Client: A histidine sits in a loop at this site on my target, a large polyvalent protein-associated domain-containing protein from Bacteroidales. What suits the surface around it?

The target: MRINKEEIPRGDTPEEIKKRSDIIWSFYQEWKTENPNQRVYNHRLKDYINVRKISIDETARHASKKYLSTLAVLQLDAILACAKLIKTGKTEKRANQQEFKAMLVMLYECPGIGTVKLLVGIRHKTLLKVQYCITALEVE

The starting nanobody: EVQLVESGGGQVETGGSLRLSCQASGSISSIEFMAWFRQRPGKEREFVATIGIKGGITTYGSSVKGRFTISRDNAKSTVYLQMNSLKPEDTAVYYCYASLLRGPSWGQGTQVTVSS

Co-folded model of the target and the binder:
């Protein structure tokens, strides 16, 4: 099943944001049935990026706030496989990032959307790379 | 500079197979990995598969897993996409993609049409 982008609301009312969040949540549920290992190899990191409950929750919450960010999430496989590491940064105290020791900032040039930012957390003990959230960056 | 030339597109019936080729030329030592993307009618360009240049590790888009196989012939600087069990929803322009440090290089595209 694939989500028709014509069904994604474009405005910023709470109802529209909620619908985009539901669309993102549903997309990830379908993606998980097609991807039972819940990970995608990234050739730039030479490692897997894992998708977990936090990935879905944070992406649904943040990406749903903008139409283009929601559209970008539908390109999840491309983003996870092809994004390029730009920098390694600190976790943010005011965000749901306590399980991570560091946050990777990655970019992907998404056809039809522009630059997409992918945040990937590195877990403390296991050092697993876990998708945190996806947003589209607006370009001037 | 890298040039990518796709070939092997065409028309095939549902359940059929096609093999796409993409030959890279120019500054090919600068390529980090290669991939296939596609653009279905009225849709955004979407990911199909990647292959690493040295290790040959592959990744597939969710909609093509189990049906498509990406491979590479390093001696010919060519990447292939073997497409089996084709469905009408696989109808698209298929684009070769090369990841370079400064940004991607895209091929011109080759049309694949899967008829009922």
């Amino acid at each position: 099943m694939r989500i028709n982008k014509e069904e994604i609301p474009r405005g910023d009312t709470p109802e529209e944001i909620k619908k985009r969040s539901d669309i993102i949540w549903s997309f990830y549920q379908e993606w998980k049935t097609e991807n039972p290992n819940q990970r995608v190899y990234n050739h730039r990191l030479k490692d897997y990026i894992n998708v977990r409950k936090i990935s879905i929750d944070e992406t649904a919450r943040h990406a749903s706030k903008k139409y283009l960010s929601t559209l970008a999430v539908l390109q999840l496989d491309a983003i996870l496989a092809c994004a390029k590491l730009i920098k390694t940064g600190k976790t943010e105290k005011r965000a749901n990032q306590q399980e991570f020791k560091a946050m990777l900032v990655m970019l992907y040039e998404c056809p039809g959307i522009g630059t997409v930012k992918l945040l990937v957390g590195i877990r403390h003990k296991t050092l697993l790379k876990v998708q945190y959230c996806i947003t589209a960056l607006e370009v001037e | 500079e890298v040039q990518l030339v796709e070939s092997g597109g065409g028309q095939v019936e549902t359940g059929g197979s096609l093999r796409l080729s993409c030959q890279a030329s120019g500054s090919i030592s600068s390529i980090e990995f290669m991939a296939w993307f596609r653009q279905r009618p009225g849709k955004e360009r979407e990911f199909v598969a990647t292959i690493g240049i040295k290790g040959g590790i592959t990744t597939y888009g969710s909609s093509v897993k189990g049906r498509f196989t990406i491979s590479r012939d390093n001696a010919k600087s060519t990447v292939y996409l073997q497409m089996n069990s084709l469905k009408p929803e696989d109808t698209a322009v298929y684009y070769c993609y090369a990841s370079l440090l400064r940004g991607p290089s895209w091929g011109q595209g080759t049309q694949v049409t899967v008829s009922s």

Consultant: That is target H43, which meets binder F33 and T50, numbering each chain sequentially. All structures and binding effects here come from computer modelling rather than measurement.

Client: The first design swaps F to Y at position 33 and T to A at position 59. F33 rests against target H43, R44 and C82; T59 grazes target V40, Y41 and H43.

Consultant: Predicted binding is much weaker, with no reliable placement of the binder. Neither swap can be blamed alone.

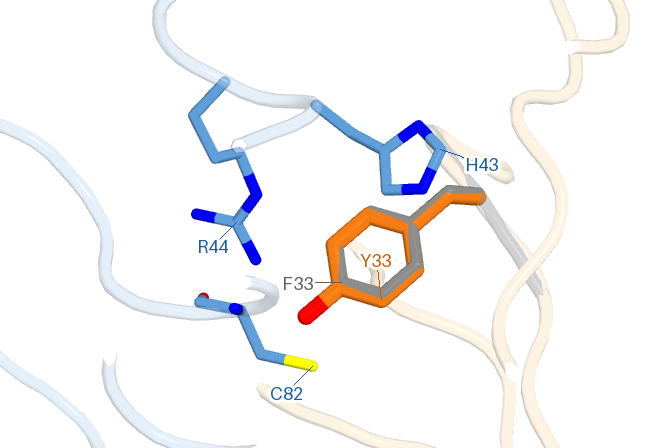
F to Y at position 33, overlaid on the earlier pose near target H43, R44 and C82, with the old side chain gray, the new orange and the target blue. Dashes in these pictures mark polar contacts in a single prediction; the text follows the consensus of the predictions, so the two can differ.

Client: What about just T to V at position 59, that lightly touching CDR2 residue?

Consultant: The calculation favors it, making this the working design. Valine lies against target Y41, whose ring probably suits a methyl in place of the hydroxyl.

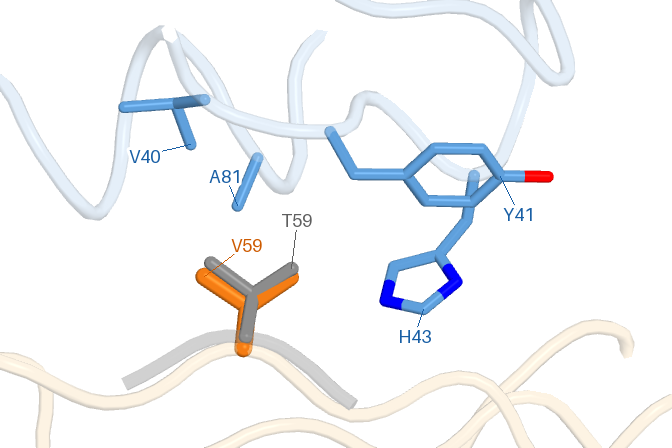
T to V at position 59, with target V40, Y41, H43 and A81.

Client: And F to S at position 33, where the CDR1 ring now meets target H43 and C82?

Consultant: It is strongly disfavored, and no dependable pose emerges. Serine presumably cannot replace the ring's broad packing surface.

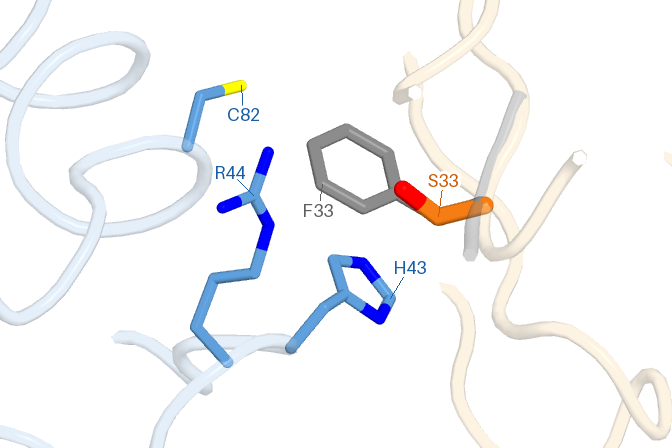
F to S at position 33, overlaid on the earlier pose near target H43, R44 and C82.

Client: Suppose F to E at position 33 accompanies S to Y at position 99, whose serine hydrogen-bonds to target R44?

Consultant: Predicted binding is far weaker, and the pose is uncertain. Losing the ring may be enough, but the swaps aren't separated.

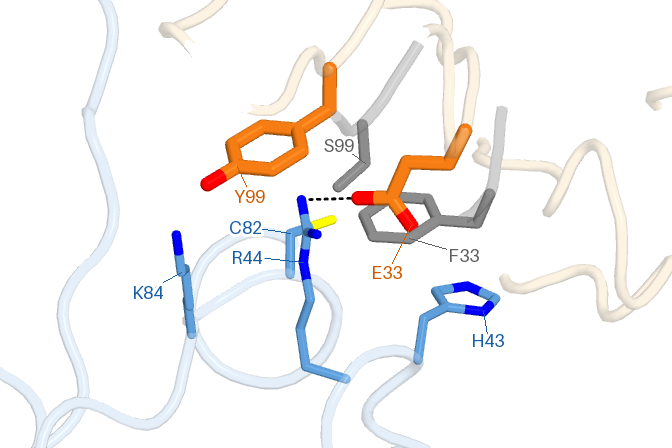
F to E at position 33 and S to Y at position 99, with target H43, R44, C82 and K84.

Client: Next is K to S at position 54, which has no lasting target contact.

Consultant: The calculation strongly disfavors it and settles on no convincing arrangement. The contacts don't explain why.

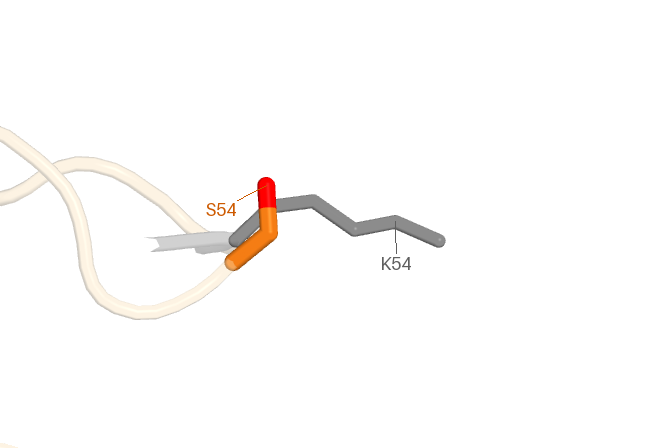
K to S at position 54, overlaid on the earlier pose, with no target residue nearby.

Client: Y to V at position 97? That tyrosine only brushes target C82 and Y108.

Consultant: Much weaker predicted binding, without a trustworthy pose. Perhaps the tyrosine supports the binder's own CDR3.

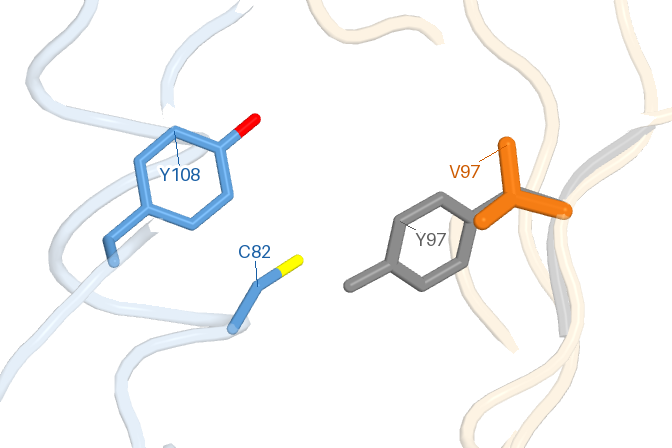
Y to V at position 97, overlaid on the earlier pose near target C82 and Y108.

Client: Now K to S at position 54 comes with G to D at position 55. Neither old residue steadily touches the target.

Consultant: Predicted binding is stronger, and both enter the working design. D55 hydrogen-bonds to target Y41 and S54 grazes target K46, although binder L101 loses its backbone bond to target K84. Since the serine alone fares badly, aspartate likely supplies the gain.

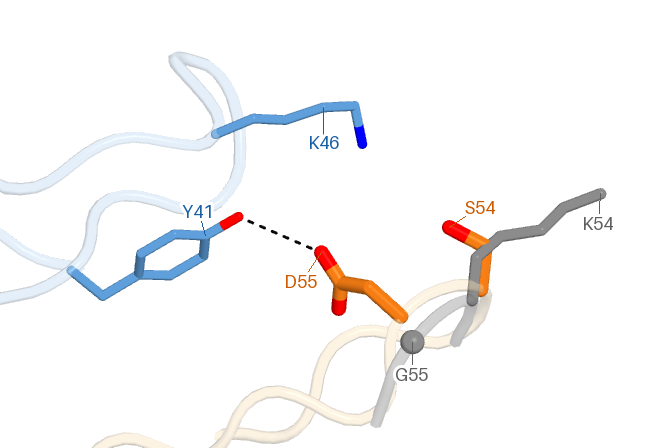
K to S at position 54 and G to D at position 55, with target Y41 and K46.

Client: How about L to E at position 100, which has a backbone hydrogen bond with target R44?

Consultant: The prediction hardly moves, so leucine stays. Glutamate only skims that arginine; an opposite charge nearby apparently isn't enough.

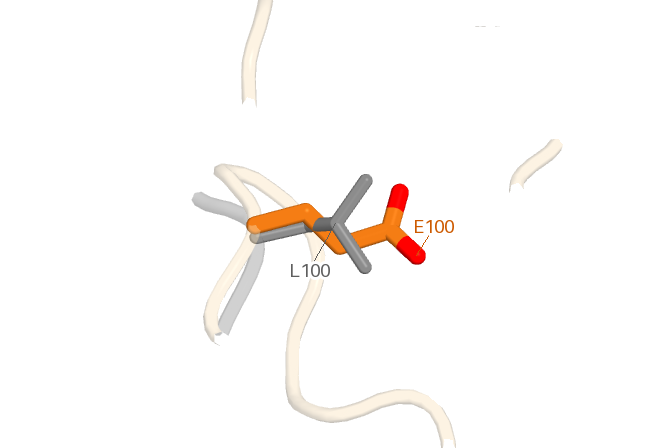
L to E at position 100, with no target residue close enough to draw.

Client: And F to G at position 33, against target H43 and C82?

Consultant: That is heavily disfavored by the calculation. Glycine makes no steady contact, and new packing by binder F37 and V59 seems unable to make up for the ring.

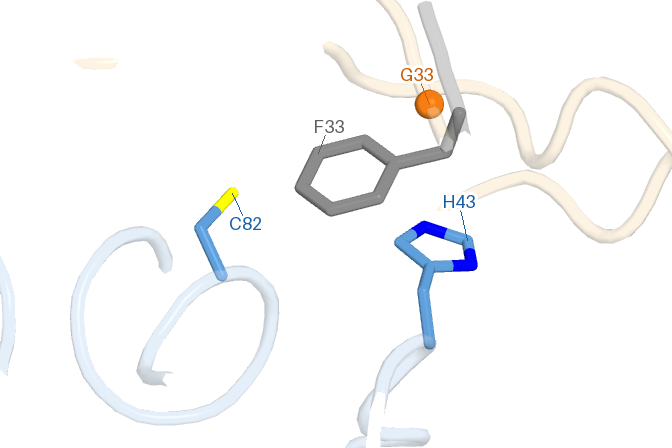
F to G at position 33, with target H43 and C82.

Client: Take G to N at position 52 with S to R at position 99. The old residues lightly touch target H43 and R44, respectively.

Consultant: Predicted binding weakens sharply. Both new side chains press against those neighbors, but R99 brings positive charge beside target R44. Repulsion is plausible, though the asparagine may contribute.

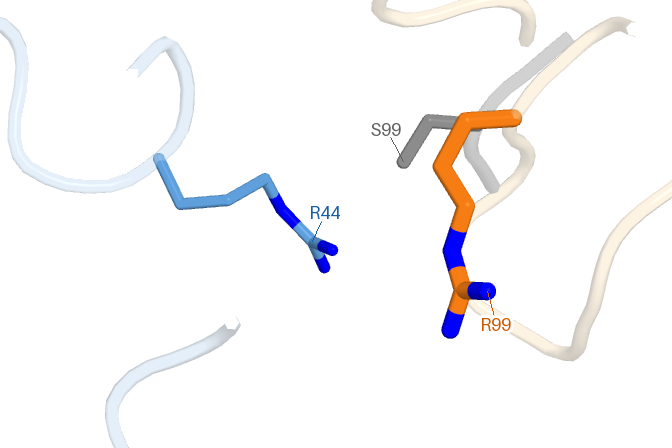
S to R at position 99, with target R44.

Client: What of T to S at position 50? Threonine both hydrogen-bonds to target H43 and leans on it.

Consultant: This swap is favored and joins the working design. Serine keeps both interactions, while binder F47 gains target A81 and C82, and binder F37 gains target Y108. Removing a methyl may let those framework rings settle closer.

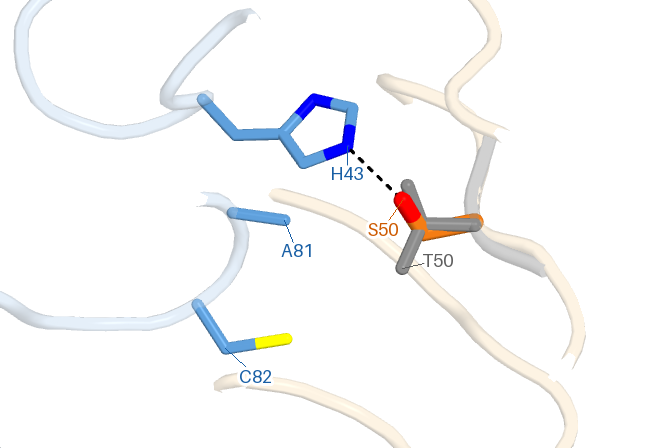
T to S at position 50, with target H43, A81 and C82.

Client: Then V to F at position 59, where valine sits against target Y41 and A81?

Consultant: Predicted binding is weaker. The ring meets target V40 and Y41, but hydrogen bonds from binder D55 to target Y41 and binder S62 to target N35 disappear. Its bulk probably disturbs them.

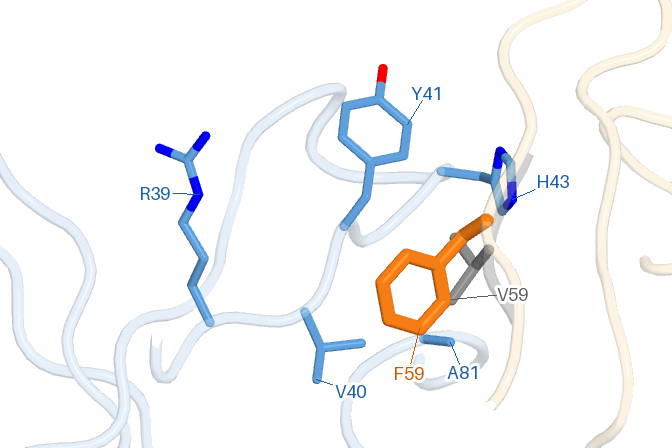
V to F at position 59, with target V40, Y41 and A81.

Client: G to E at position 103, just brushing target K84?

Consultant: The calculation is indifferent, so glycine remains. Glutamate finds no steady partner, and small contact changes elsewhere may cancel out.

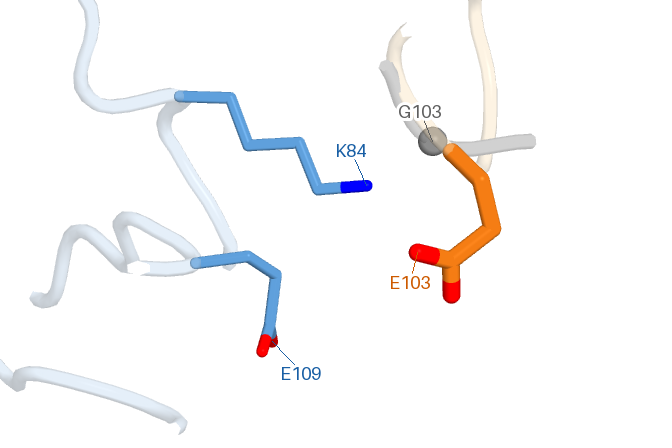
G to E at position 103, with target K84 and E109.

Client: How does V to Y at position 59 fare, replacing the valine on target Y41 and A81?

Consultant: It is disfavored. Tyrosine reaches target V40 and hydrogen-bonds to target N35 and D77, while binder S62 loses bonds to that same pair. It seems merely to take over a neighbor's partners.

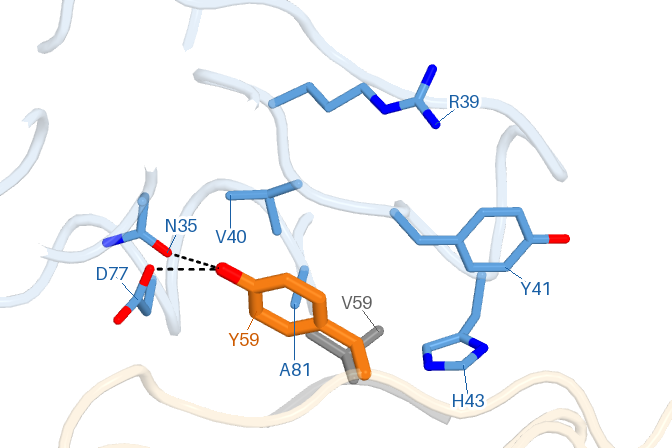
V to Y at position 59, with target N35, V40, Y41 and D77.

Client: And G to P at position 52, at the edge of target H43?

Consultant: Predicted binding is about the same, and the swap isn't kept. Proline nestles against the histidine, but losses including binder D55's bond to target Y41 may offset that.

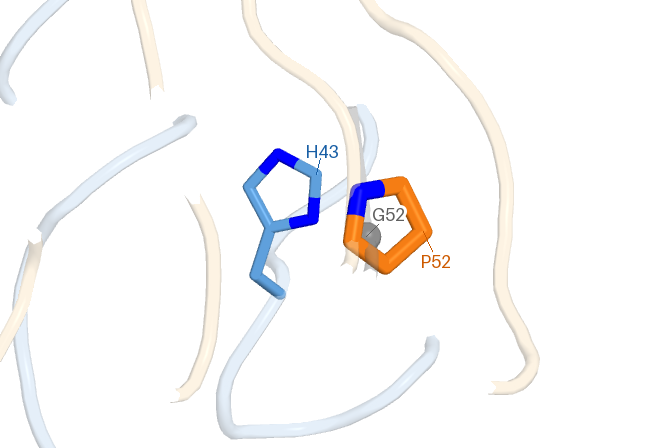
G to P at position 52, with target H43.

Client: I to L at position 51? Isoleucine scarcely reaches target H43.

Consultant: The calculation shows no real preference, so isoleucine stays. Leucine's contact is equally faint, and a new hydrogen bond from binder S54 to target K46 brings no evident benefit.

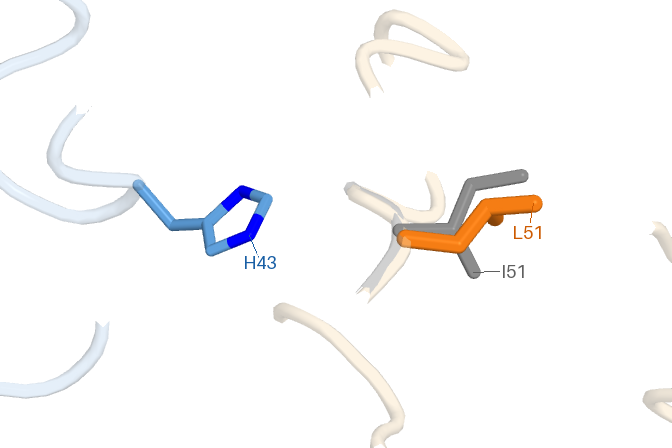
I to L at position 51, with target H43.

Client: Consider S to T at position 50 with P to E at position 104. Serine bonds to target H43; proline has no regular target partner.

Consultant: The pair gives weaker predicted binding. Threonine holds the histidine and glutamate grazes target K84 and E109, but binder F47 loses target C82 and binder S62 loses hydrogen bonds. That fits the earlier preference for serine, though glutamate may share the blame.

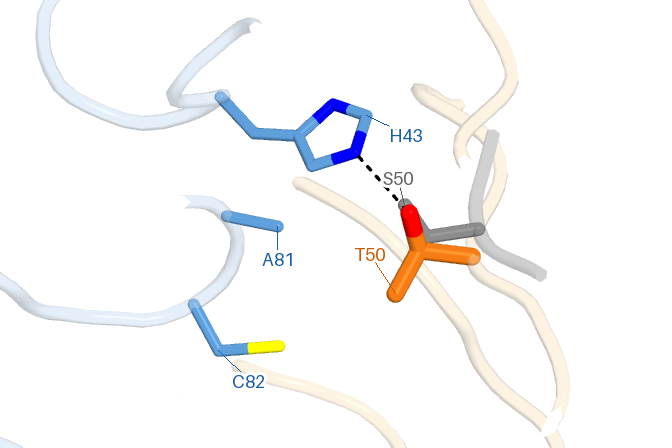
S to T at position 50, with target H43, A81 and C82.

Client: What about E to D at position 32 with D to R at position 55? E32 lies along target R44 in a salt bridge, and D55 bonds to target Y41.

Consultant: The calculation disfavors them. The shorter D32 keeps the bridge without the packing, while R55 gives up the hydrogen bond and rests against target K46. Either loss could matter.

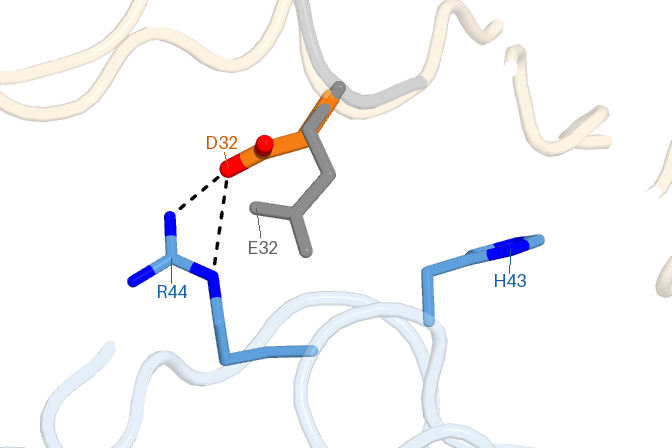
E to D at position 32, with target H43 and R44.

Client: Which design comes out best overall?

Consultant: The working design carrying S50, S54, D55 and V59. Its predicted binding is much stronger than the starting nanobody's, with a confidently modelled interface.

Its sequence: EVQLVESGGGQVETGGSLRLSCQASGSISSIEFMAWFRQRPGKEREFVASIGISDGITVYGSSVKGRFTISRDNAKSTVYLQMNSLKPEDTAVYYCYASLLRGPSWGQGTQVTVSS

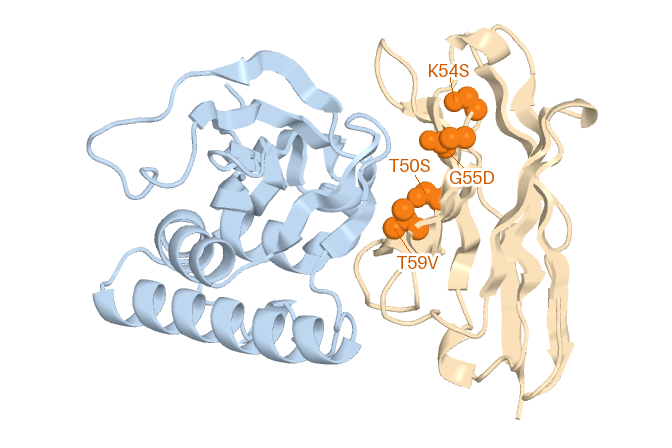
The whole final complex, target pale blue and binder pale orange, with side chains that differ from the start as orange spheres.

Client: So what does this target want from a binder?

Consultant: Around target H43, the predictions favor phenylalanine at binder position 33 and a small hydrogen-bonding serine at 50. Beside target Y41, they favor compact, nonpolar valine at 59 and aspartate at 55, seen only alongside serine at 54.

The best design also keeps salt bridges from binder E32 and E44 to target R44 and K5. Its framework rings F37 and F47 cover the target helix around A78, and its S62 and K65 hydrogen-bond to target N35, though no swap tests those framework positions.

The predictions argue against shrinking binder F33 or Y97, putting large rings at 59, or using serine at 54 without the aspartate. Less certainly, they also discourage positive charge beside target R44.